The target was a bacterial UDP-2-acetamido-2,6-dideoxy-beta-L-talose 4-dehydrogenase, possibly a single domain of it: MYSTYLSYLPSTDFSYPLLMNVDDRGSFTEFIKTPDRGQVSVNISKPGITKGNHWHHTKNEKFLVVSGKGVIRFRHVNDDEIIEYYVSGDKLEVVDIPVGYTHNIENLGDTDMVTIMWVNEMFDPNQPDTYFLEV

The starting antibody Fv, numbered sequentially along each chain, with H: and L: marking heavy and light residues and target residues unprefixed: VH: QVQLKESGPGLVAPSQSLSITCTVSGFSLTNYKVNWVRQPPEKGLEWLGMIYSEGGTRYNSALKSRLSITKDNSKSQVFLKMNSLQTDDTARYYCAMGEGREPFAYWGQGTLVTVSA VL: NIMMTQSPSSLAVSAGEKVTMSCKSSQSLQTNNEWAIPLAWYQQKPGQSPKLLIYWASNRASGVPDRFTGSGSGTDFTLTINSVQTEDLAVYYCHQFRRLSTFGGGTKLEIK

Co-folded model of the target and the binder:
Amino acid sequence: MYSTYLSYLPSTDFSYPLLMNVDDRGSFTEFIKTPDRGQVSVNISKPGITKGNHWHHTKNEKFLVVSGKGVIRFRHVNDDEIIEYYVSGDKLEVVDIPVGYTHNIENLGDTDMVTIMWVNEMFDPNQPDTYFLEV
Amino acid sequence: QVQLKESGPGLVAPSQSLSITCTVSGFSLTNYKVNWVRQPPEKGLEWLGMIYSEGGTRYNSALKSRLSITKDNSKSQVFLKMNSLQTDDTARYYCAMGEGREPFAYWGQGTLVTVSA
Amino acid sequence: NIMMTQSPSSLAVSAGEKVTMSCKSSQSLQTNNEWAIPLAWYQQKPGQSPKLLIYWASNRASGVPDRFTGSGSGTDFTLTINSVQTEDLAVYYCHQFRRLSTFGGGTKLEIK
């Protein structure tokens, strides 16, 4: 139904801005939110920035670095083994982060790193399933 | 431009504790990690540990029981504490950092700590 | 813990000669990506702090002359100085940063 709706709009209405959560580390912006197929967000990290160090009980995630170079690190909360995936926009690669893994992502380049992030559940501010733990 | 400067006590007696301060300018400690490295006289480099931007720490496993790294983001300072000093802890102590792509691109001048009775 | 072994411990050469020094790790530093080999080289001149020369095994840091070349993969890494200059008198250290951080013991370069 989306394609039919868009065809009825005037040409000046074909775009809309997003609410960007901007700080001195970069930004995080929700892009697509669905009740039953998850949430897609755009993360921008400045050079040298690490974000994350958290885990979830019921959420699993997909990270896709589309520009820049970086590393995604994770370990199970009950384990000491660190898993690392080095990623770049030159070779698109989805990294799956299972439930129960603390994880972070670090920009190892000299330009902004752009990561597409999917999570299977929308964020619920009344029941946040996000727990800090260093990888 | 990033600058790091270490300051420490110079001379410390055995069995006492060492405290060294790294003052950082040009980068925000809320965004970047900082490492500690030491070098005994006429010897090589030894990594001691690091502190992440969020405050988490990792340590050289051989020294972990004696080390503590903390920071004060508002003062742009990182602190190294080492307990139970012995004469073989005599070294020049450095703080170092990078932007991720360059692991230790910036080094302080180092501060000499002598452990002597 | 990943151990790093450098050889030779010291060497002396004349200016203009080619120098090669070795760094070996006890475990592979290979990752899932060929550009991402977490190995660096540092130069420490007498009385100075270490200076980064090479990062990710083969990338020269800003301001480092092109006579310095890093190469290698897996467990075996090499720093090469194509035409040694008198100002290259220093100790050279390799550094792995895959698991925590570990430095090699250093290679002392002297110029006749």

All structures and binding effects described here were predicted computationally, not measured in a laboratory.

## Mutant 1: H:Glu99

Mutating H:glutamate 99 to leucine, in CDR-H3, increased predicted affinity. The glutamate had no stable partner, and the leucine only grazed Gly48. Elsewhere, H:Asn31 settled against Arg25, H:Tyr32 against Ile49 and H:Tyr52 against Glu134, while H:Gly56 lost its backbone hydrogen bond to Glu134. Removing an unpaired charge may have let the surrounding loops seat better. This mutant became the template.

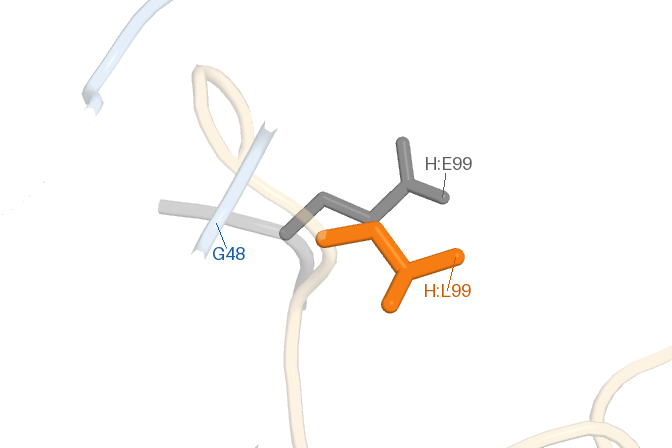
H:glutamate 99 to leucine near Gly48, with the old side chain gray, the new one orange and the target blue. These views use one predicted model apiece and draw its polar contacts as dashes; the text counts only contacts that most of the models share.

## Mutant 2: H:Arg101

With H:arginine 101 changed to serine, also in CDR-H3, computed binding went up. Arginine had lain against Gly109 and Asp110, forming a salt bridge to the latter and a main-chain hydrogen bond with Leu108. Serine kept the Gly109 contact and hydrogen-bonded to Asp110 through both backbone and side chain, while L:Trp35 gained contact with Leu108. A short hydroxyl apparently suited this loop better than a long, flexible cation. The serine joined H:Leu99 in the template.

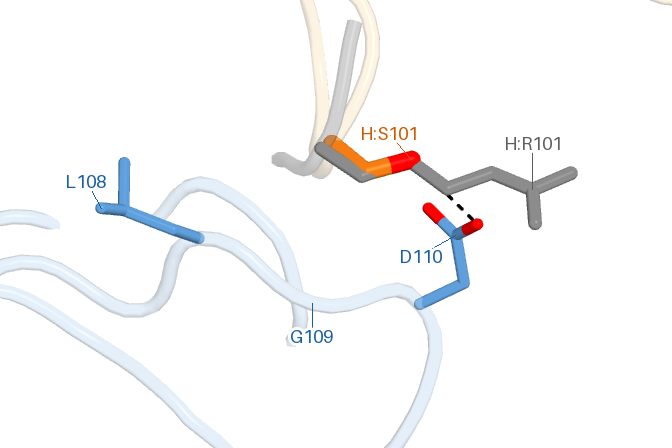
H:arginine 101 to serine, beside Leu108, Gly109 and Asp110.

## Mutant 3: H:Ser101

The predicted effect of H:serine 101 to tyrosine was strongly negative. Tyrosine touched Gly109 and made a main-chain bond with Leu108, but the hydrogen bonds to Asp110 disappeared. So did the H:Tyr32 contact with Ile49 and the salt bridges from H:Arg58 to Glu134 and L:Arg99 to Glu84. The ring was probably too large to preserve serine's arrangement, and serine stayed.

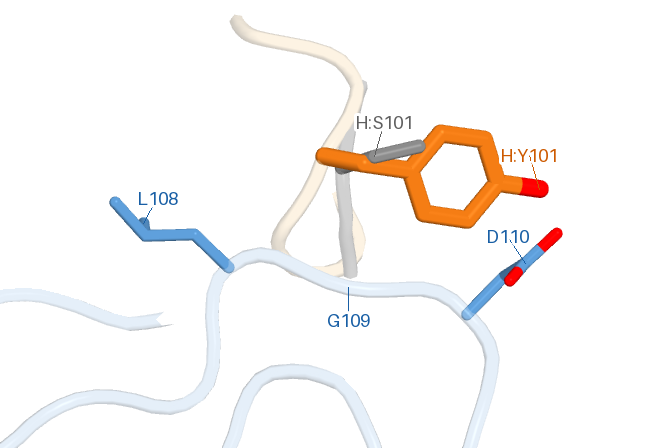
H:serine 101 to tyrosine, beside Leu108, Gly109 and Asp110.

## Mutant 4: H:Gly100

Changing H:glycine 100 to isoleucine sharply decreased predicted affinity. Glycine had sat lightly against Pro47, Gly48 and the stretch from Asn107 to Asp110. The mutant could not be placed reliably on the target, so its contacts were unknown. A branched side chain may simply have had no room there. The template kept glycine.

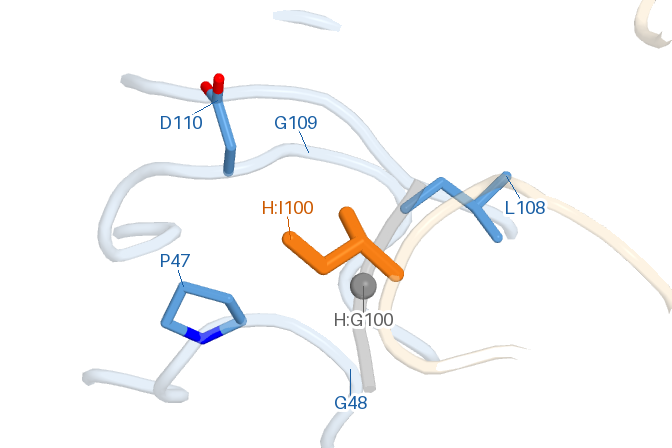
H:glycine 100 to isoleucine, with Pro47, Gly48 and Leu108 to Asp110.

## Mutant 5: H:Tyr32

The CDR-H1 mutant H:tyrosine 32 to histidine underperformed in silico and was dropped. Tyrosine had hydrogen-bonded to the Pro47 backbone and covered Gly48 and Ile49; histidine, presumably too short, merely brushed Pro47. H:Thr30 gained a hydrogen bond to Asp24, but H:Asn31 let go of Asp24 and Arg25, and H:Glu54 of Phe132.

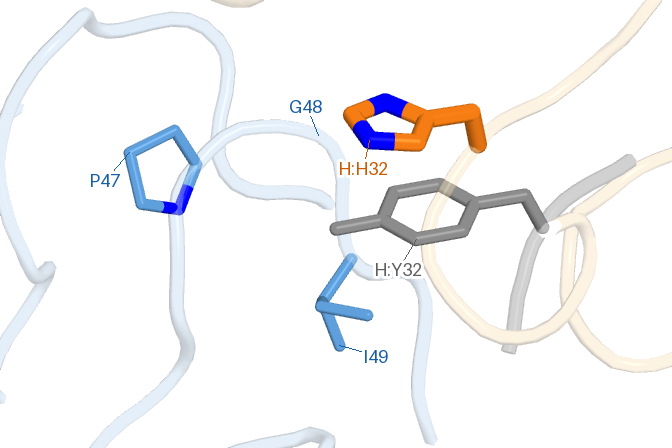
H:tyrosine 32 to histidine, with Pro47, Gly48 and Ile49.

## Mutant 6: H:Ser53

In CDR-H2, H:serine 53 to phenylalanine left computed binding about level. Serine had scarcely reached Thr50, whereas the ring rested on Thr50 and Lys51. The salt bridge from L:Arg99 to Glu84 was lost. The site accepted bulk without a net benefit, and the template stood.

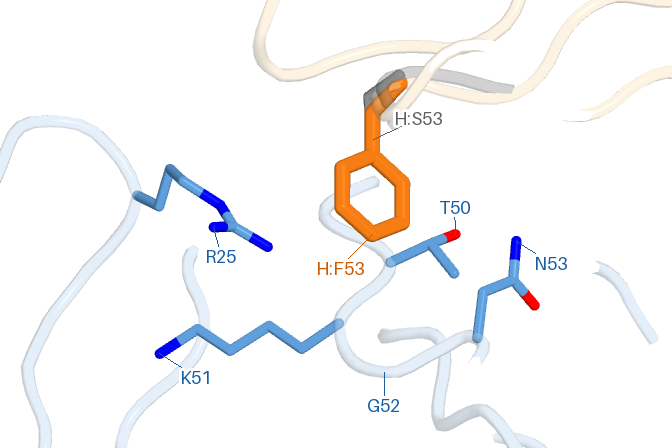
H:serine 53 to phenylalanine, near Arg25 and Thr50 to Asn53.

## Mutant 7: H:Ser101

The H:serine 101 to asparagine mutant was predicted to bind much worse. Asparagine made a main-chain bond with Leu108 but lost Gly109 and Asp110. Packing on Arg25, Ile49 and Phe132 also fell away, despite new polar links from H:Glu54 to Arg25 and L:Asn32 to Glu93. Polarity alone seemed insufficient without the size and geometry of serine, which was retained.

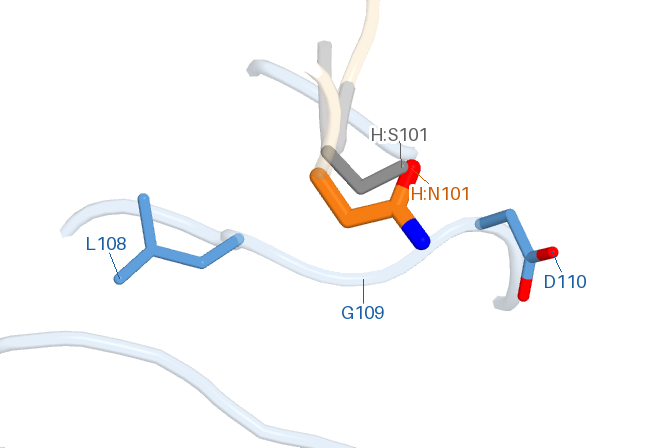
H:serine 101 to asparagine, beside Leu108, Gly109 and Asp110.

## Mutant 8: L:Asn32

Predicted affinity hardly moved with L:asparagine 32 to histidine, in CDR-L1. Histidine preserved the packing on Tyr85 and Tyr86 and the hydrogen bond to the Tyr86 backbone, and added a bond to Glu93. That gain may have been offset as H:Arg58 released Glu134 and L:Trp35 left Leu108. The mutation was not kept.

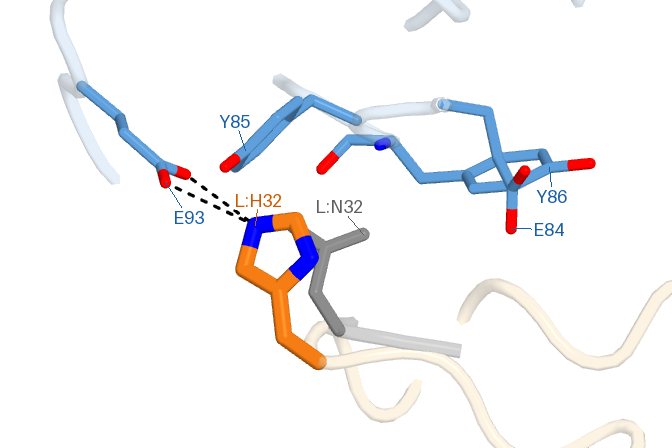
L:asparagine 32 to histidine, with Glu84, Tyr85, Tyr86 and Glu93.

## Mutant 9: L:Trp35

Computed binding went down when L:tryptophan 35 was changed to methionine. The indole had spanned Lys69, Tyr86 and Leu108, while methionine found no lasting contact, and nearby L:Asn33 lost its bond to the Tyr86 backbone. A broad, rigid ring probably both covered this patch and steadied CDR-L1. Tryptophan remained.

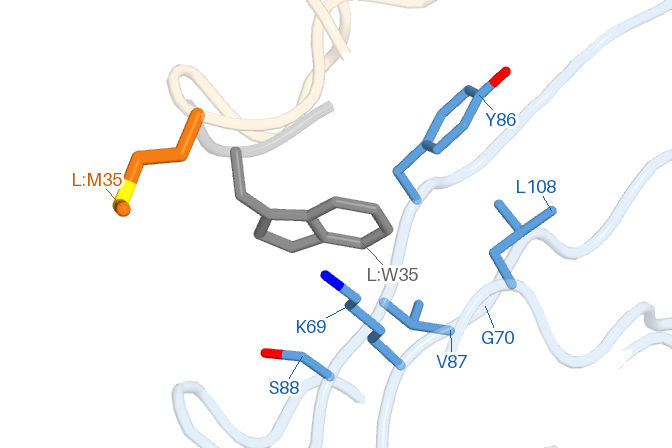
L:tryptophan 35 to methionine, near Lys69, Tyr86 and Leu108.

## Mutant 10: L:Pro38

Mutating L:proline 38 to glutamate, also in CDR-L1, had a negative predicted effect. Proline had only skimmed Tyr86; glutamate pressed against it and hydrogen-bonded to it, while L:Trp56 traded Tyr86 for Lys69. Losing that aromatic contact, or partly burying a charge, may have cost more than the new bond returned. Proline stayed.

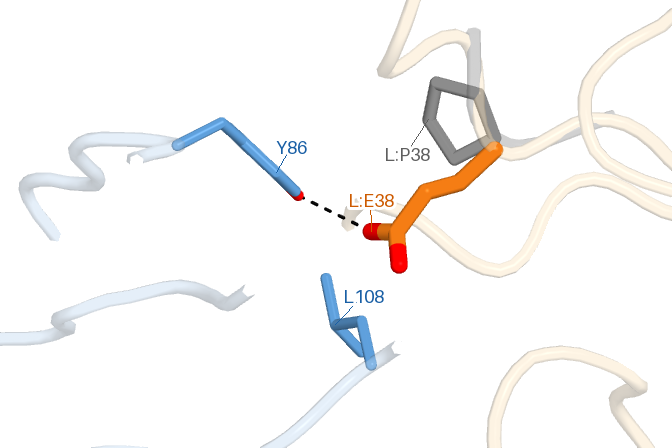
L:proline 38 to glutamate, with Tyr86 and Leu108.

## Mutant 11: L:Arg99

The CDR-L3 mutant L:arginine 99 to tyrosine roughly matched the template in silico and did not replace it. A salt bridge to Glu84 gave way to packing on Ile82, suggesting that ionic and hydrophobic contacts were of similar worth here.

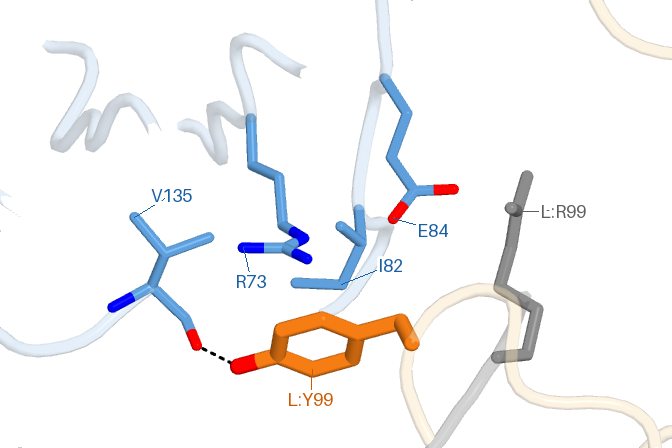
L:arginine 99 to tyrosine, near Arg73, Ile82, Glu84 and Val135.

## Mutant 12: H:Tyr52

For H:tyrosine 52 to tryptophan, in CDR-H2, the predicted effect was neutral. Tyrosine had made glancing contacts with Asn53, Asn104, Glu134 and Val135. Tryptophan leaned on Thr50 and Arg73, while H:Arg58 lost its bond to the Glu134 backbone. The extra packing brought no net gain, and the template was unchanged.

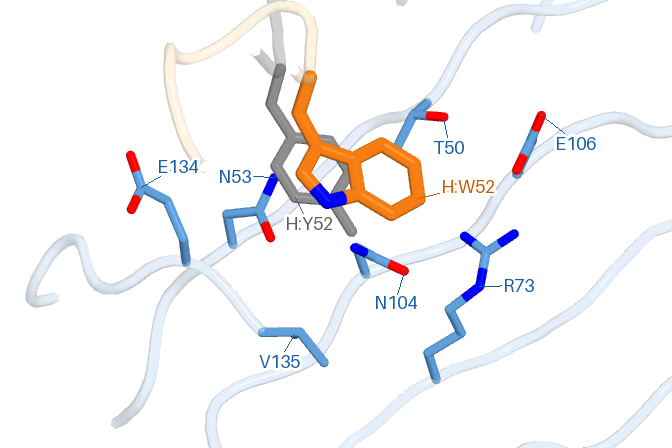
H:tyrosine 52 to tryptophan, among Thr50, Asn53, Arg73 and Glu134.

## Mutant 13: H:Leu99

Reverting H:leucine 99 to glutamate decreased predicted affinity. In the current template, leucine made a main-chain hydrogen bond with Gly48; glutamate lost it and lay at the fringe of Asp110. H:Ser101 gained a main-chain bond with Leu108, and H:Arg58 lost its bond to the Glu134 backbone. As in mutant 1, an unpaired carboxylate seemed unwelcome here, so leucine was retained.

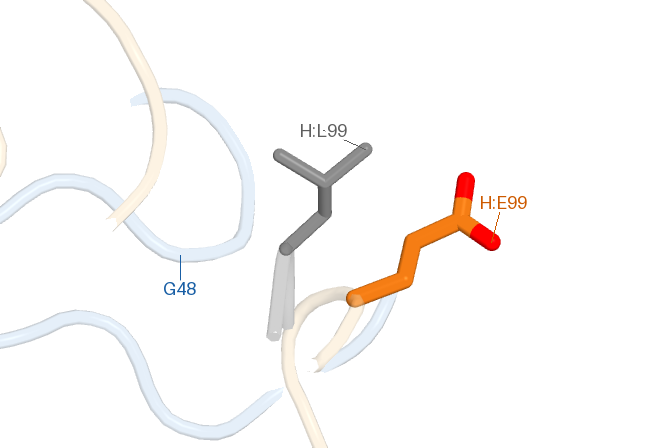
H:leucine 99 to glutamate, near Gly48.

## Mutant 14: L:Pro38

With L:proline 38 changed to valine, the Fv was predicted to bind about as well as the template. Valine met Tyr86 more fully and H:Ser101 gained a main-chain bond with Leu108, but H:Arg58 disengaged from Glu134. A small nonpolar residue thus appeared tolerable where glutamate had not been, though valine was not adopted.

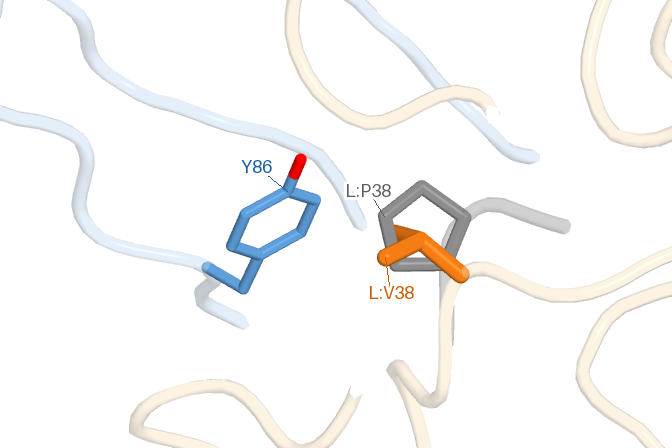
L:proline 38 to valine, beside Tyr86.

## Mutant 15: H:Tyr32

Changing H:tyrosine 32 to tryptophan sent computed binding down. The indole lay on Pro47 and Gly48 but lacked the hydrogen bond to Pro47 and the Ile49 contact. H:Ser53 and H:Glu54 picked up Thr50, yet contacts with Asp24, Arg25 and Phe132 went, as with histidine. Aromatic surface alone apparently could not replace tyrosine, which stayed.

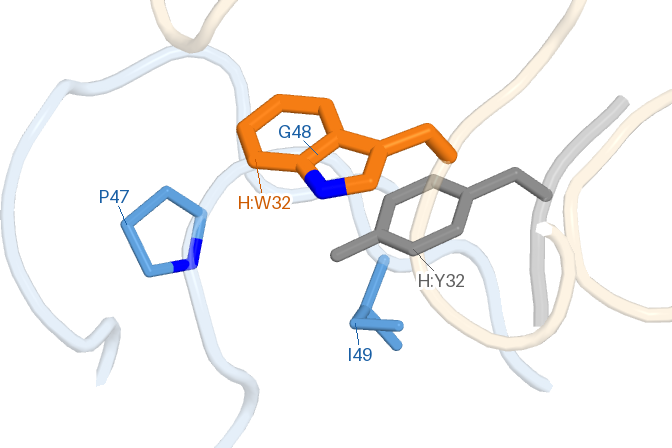
H:tyrosine 32 to tryptophan, with Pro47, Gly48 and Ile49.

## Mutant 16: H:Tyr52

The H:tyrosine 52 to leucine mutant outperformed the template in silico. Of tyrosine's faint contacts, leucine kept only Glu134, so its own packing did not explain the gain. Nearby, the H:Gly56 backbone bonded to Glu134, while H:Arg58 lost both its bond to the Glu134 backbone and a repulsive approach to Arg75. Leucine may have let CDR-H2 settle in a way neither aromatic residue allowed. This became the template.

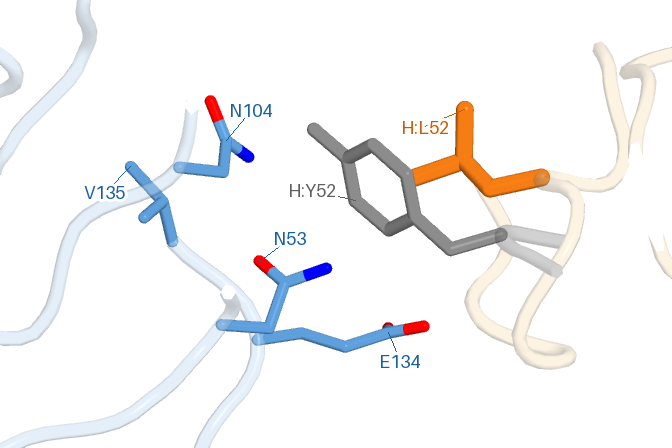
H:tyrosine 52 to leucine, among Asn53, Asn104, Glu134 and Val135.

## Mutant 17: H:Tyr32

Predicted affinity decreased steeply with H:tyrosine 32 to leucine. Leucine held none of tyrosine's contacts with Pro47, Gly48 and Ile49, and H:Asn31 again lost Asp24 and Arg25. H:Glu54 reaching Thr50 and H:Lys33 moving clear of like-charged Arg73 did not compensate. Both ring and hydroxyl probably mattered, and the mutation was discarded.

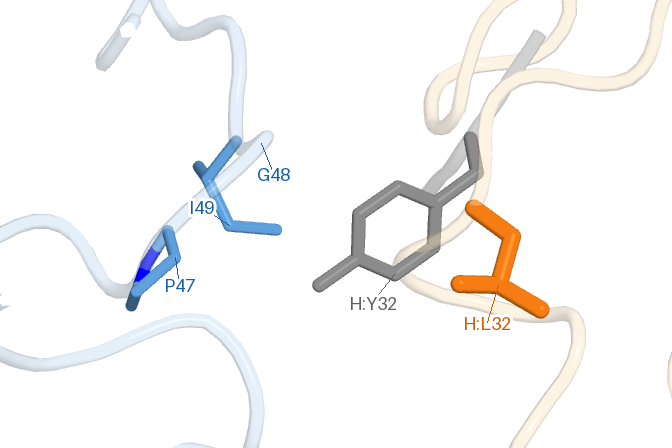
H:tyrosine 32 to leucine, with Pro47, Gly48 and Ile49.

## The final design

The best design was mutant 16, carrying H:Leu52, H:Leu99 and H:Ser101. It was predicted to bind far better than the starting Fv, with a confidently modelled interface.

Its sequence: VH: QVQLKESGPGLVAPSQSLSITCTVSGFSLTNYKVNWVRQPPEKGLEWLGMILSEGGTRYNSALKSRLSITKDNSKSQVFLKMNSLQTDDTARYYCAMGLGSEPFAYWGQGTLVTVSA VL: NIMMTQSPSSLAVSAGEKVTMSCKSSQSLQTNNEWAIPLAWYQQKPGQSPKLLIYWASNRASGVPDRFTGSGSGTDFTLTINSVQTEDLAVYYCHQFRRLSTFGGGTKLEIK

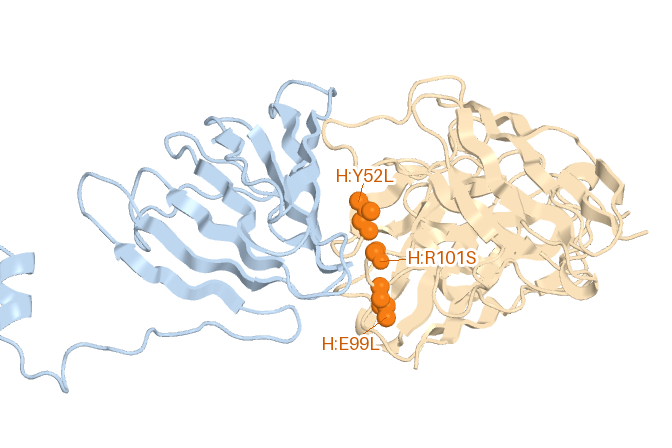
The final complex, with the target pale blue, the binder pale orange and the side chains that differ from the start as orange spheres.

## What the target wanted

The predictions favored a close fit of CDR-H3 against Gly48 and the Leu108 to Asp110 loop: leucine over glutamate at H:99, glycine at H:100, and serine at H:101 to hydrogen-bond with Asp110. At H:32 they favored tyrosine, which bonded to the Pro47 backbone while covering Gly48 and Ile49. At H:52, leucine was preferred to either aromatic residue, probably indirectly.

In the light chain, the modelled interface centered on Tyr86, with aromatic packing from L:Trp35 and L:Trp56 and hydrogen bonds to its backbone from L:Asn32 and L:Asn33. Positions H:53, L:32 and L:99 tolerated the replacements tried, but their new contacts did not raise predicted affinity.

The predictions argued against larger side chains at H:100 or H:101, glutamate at H:99 or L:38, and giving up H:Tyr32 or L:Trp35.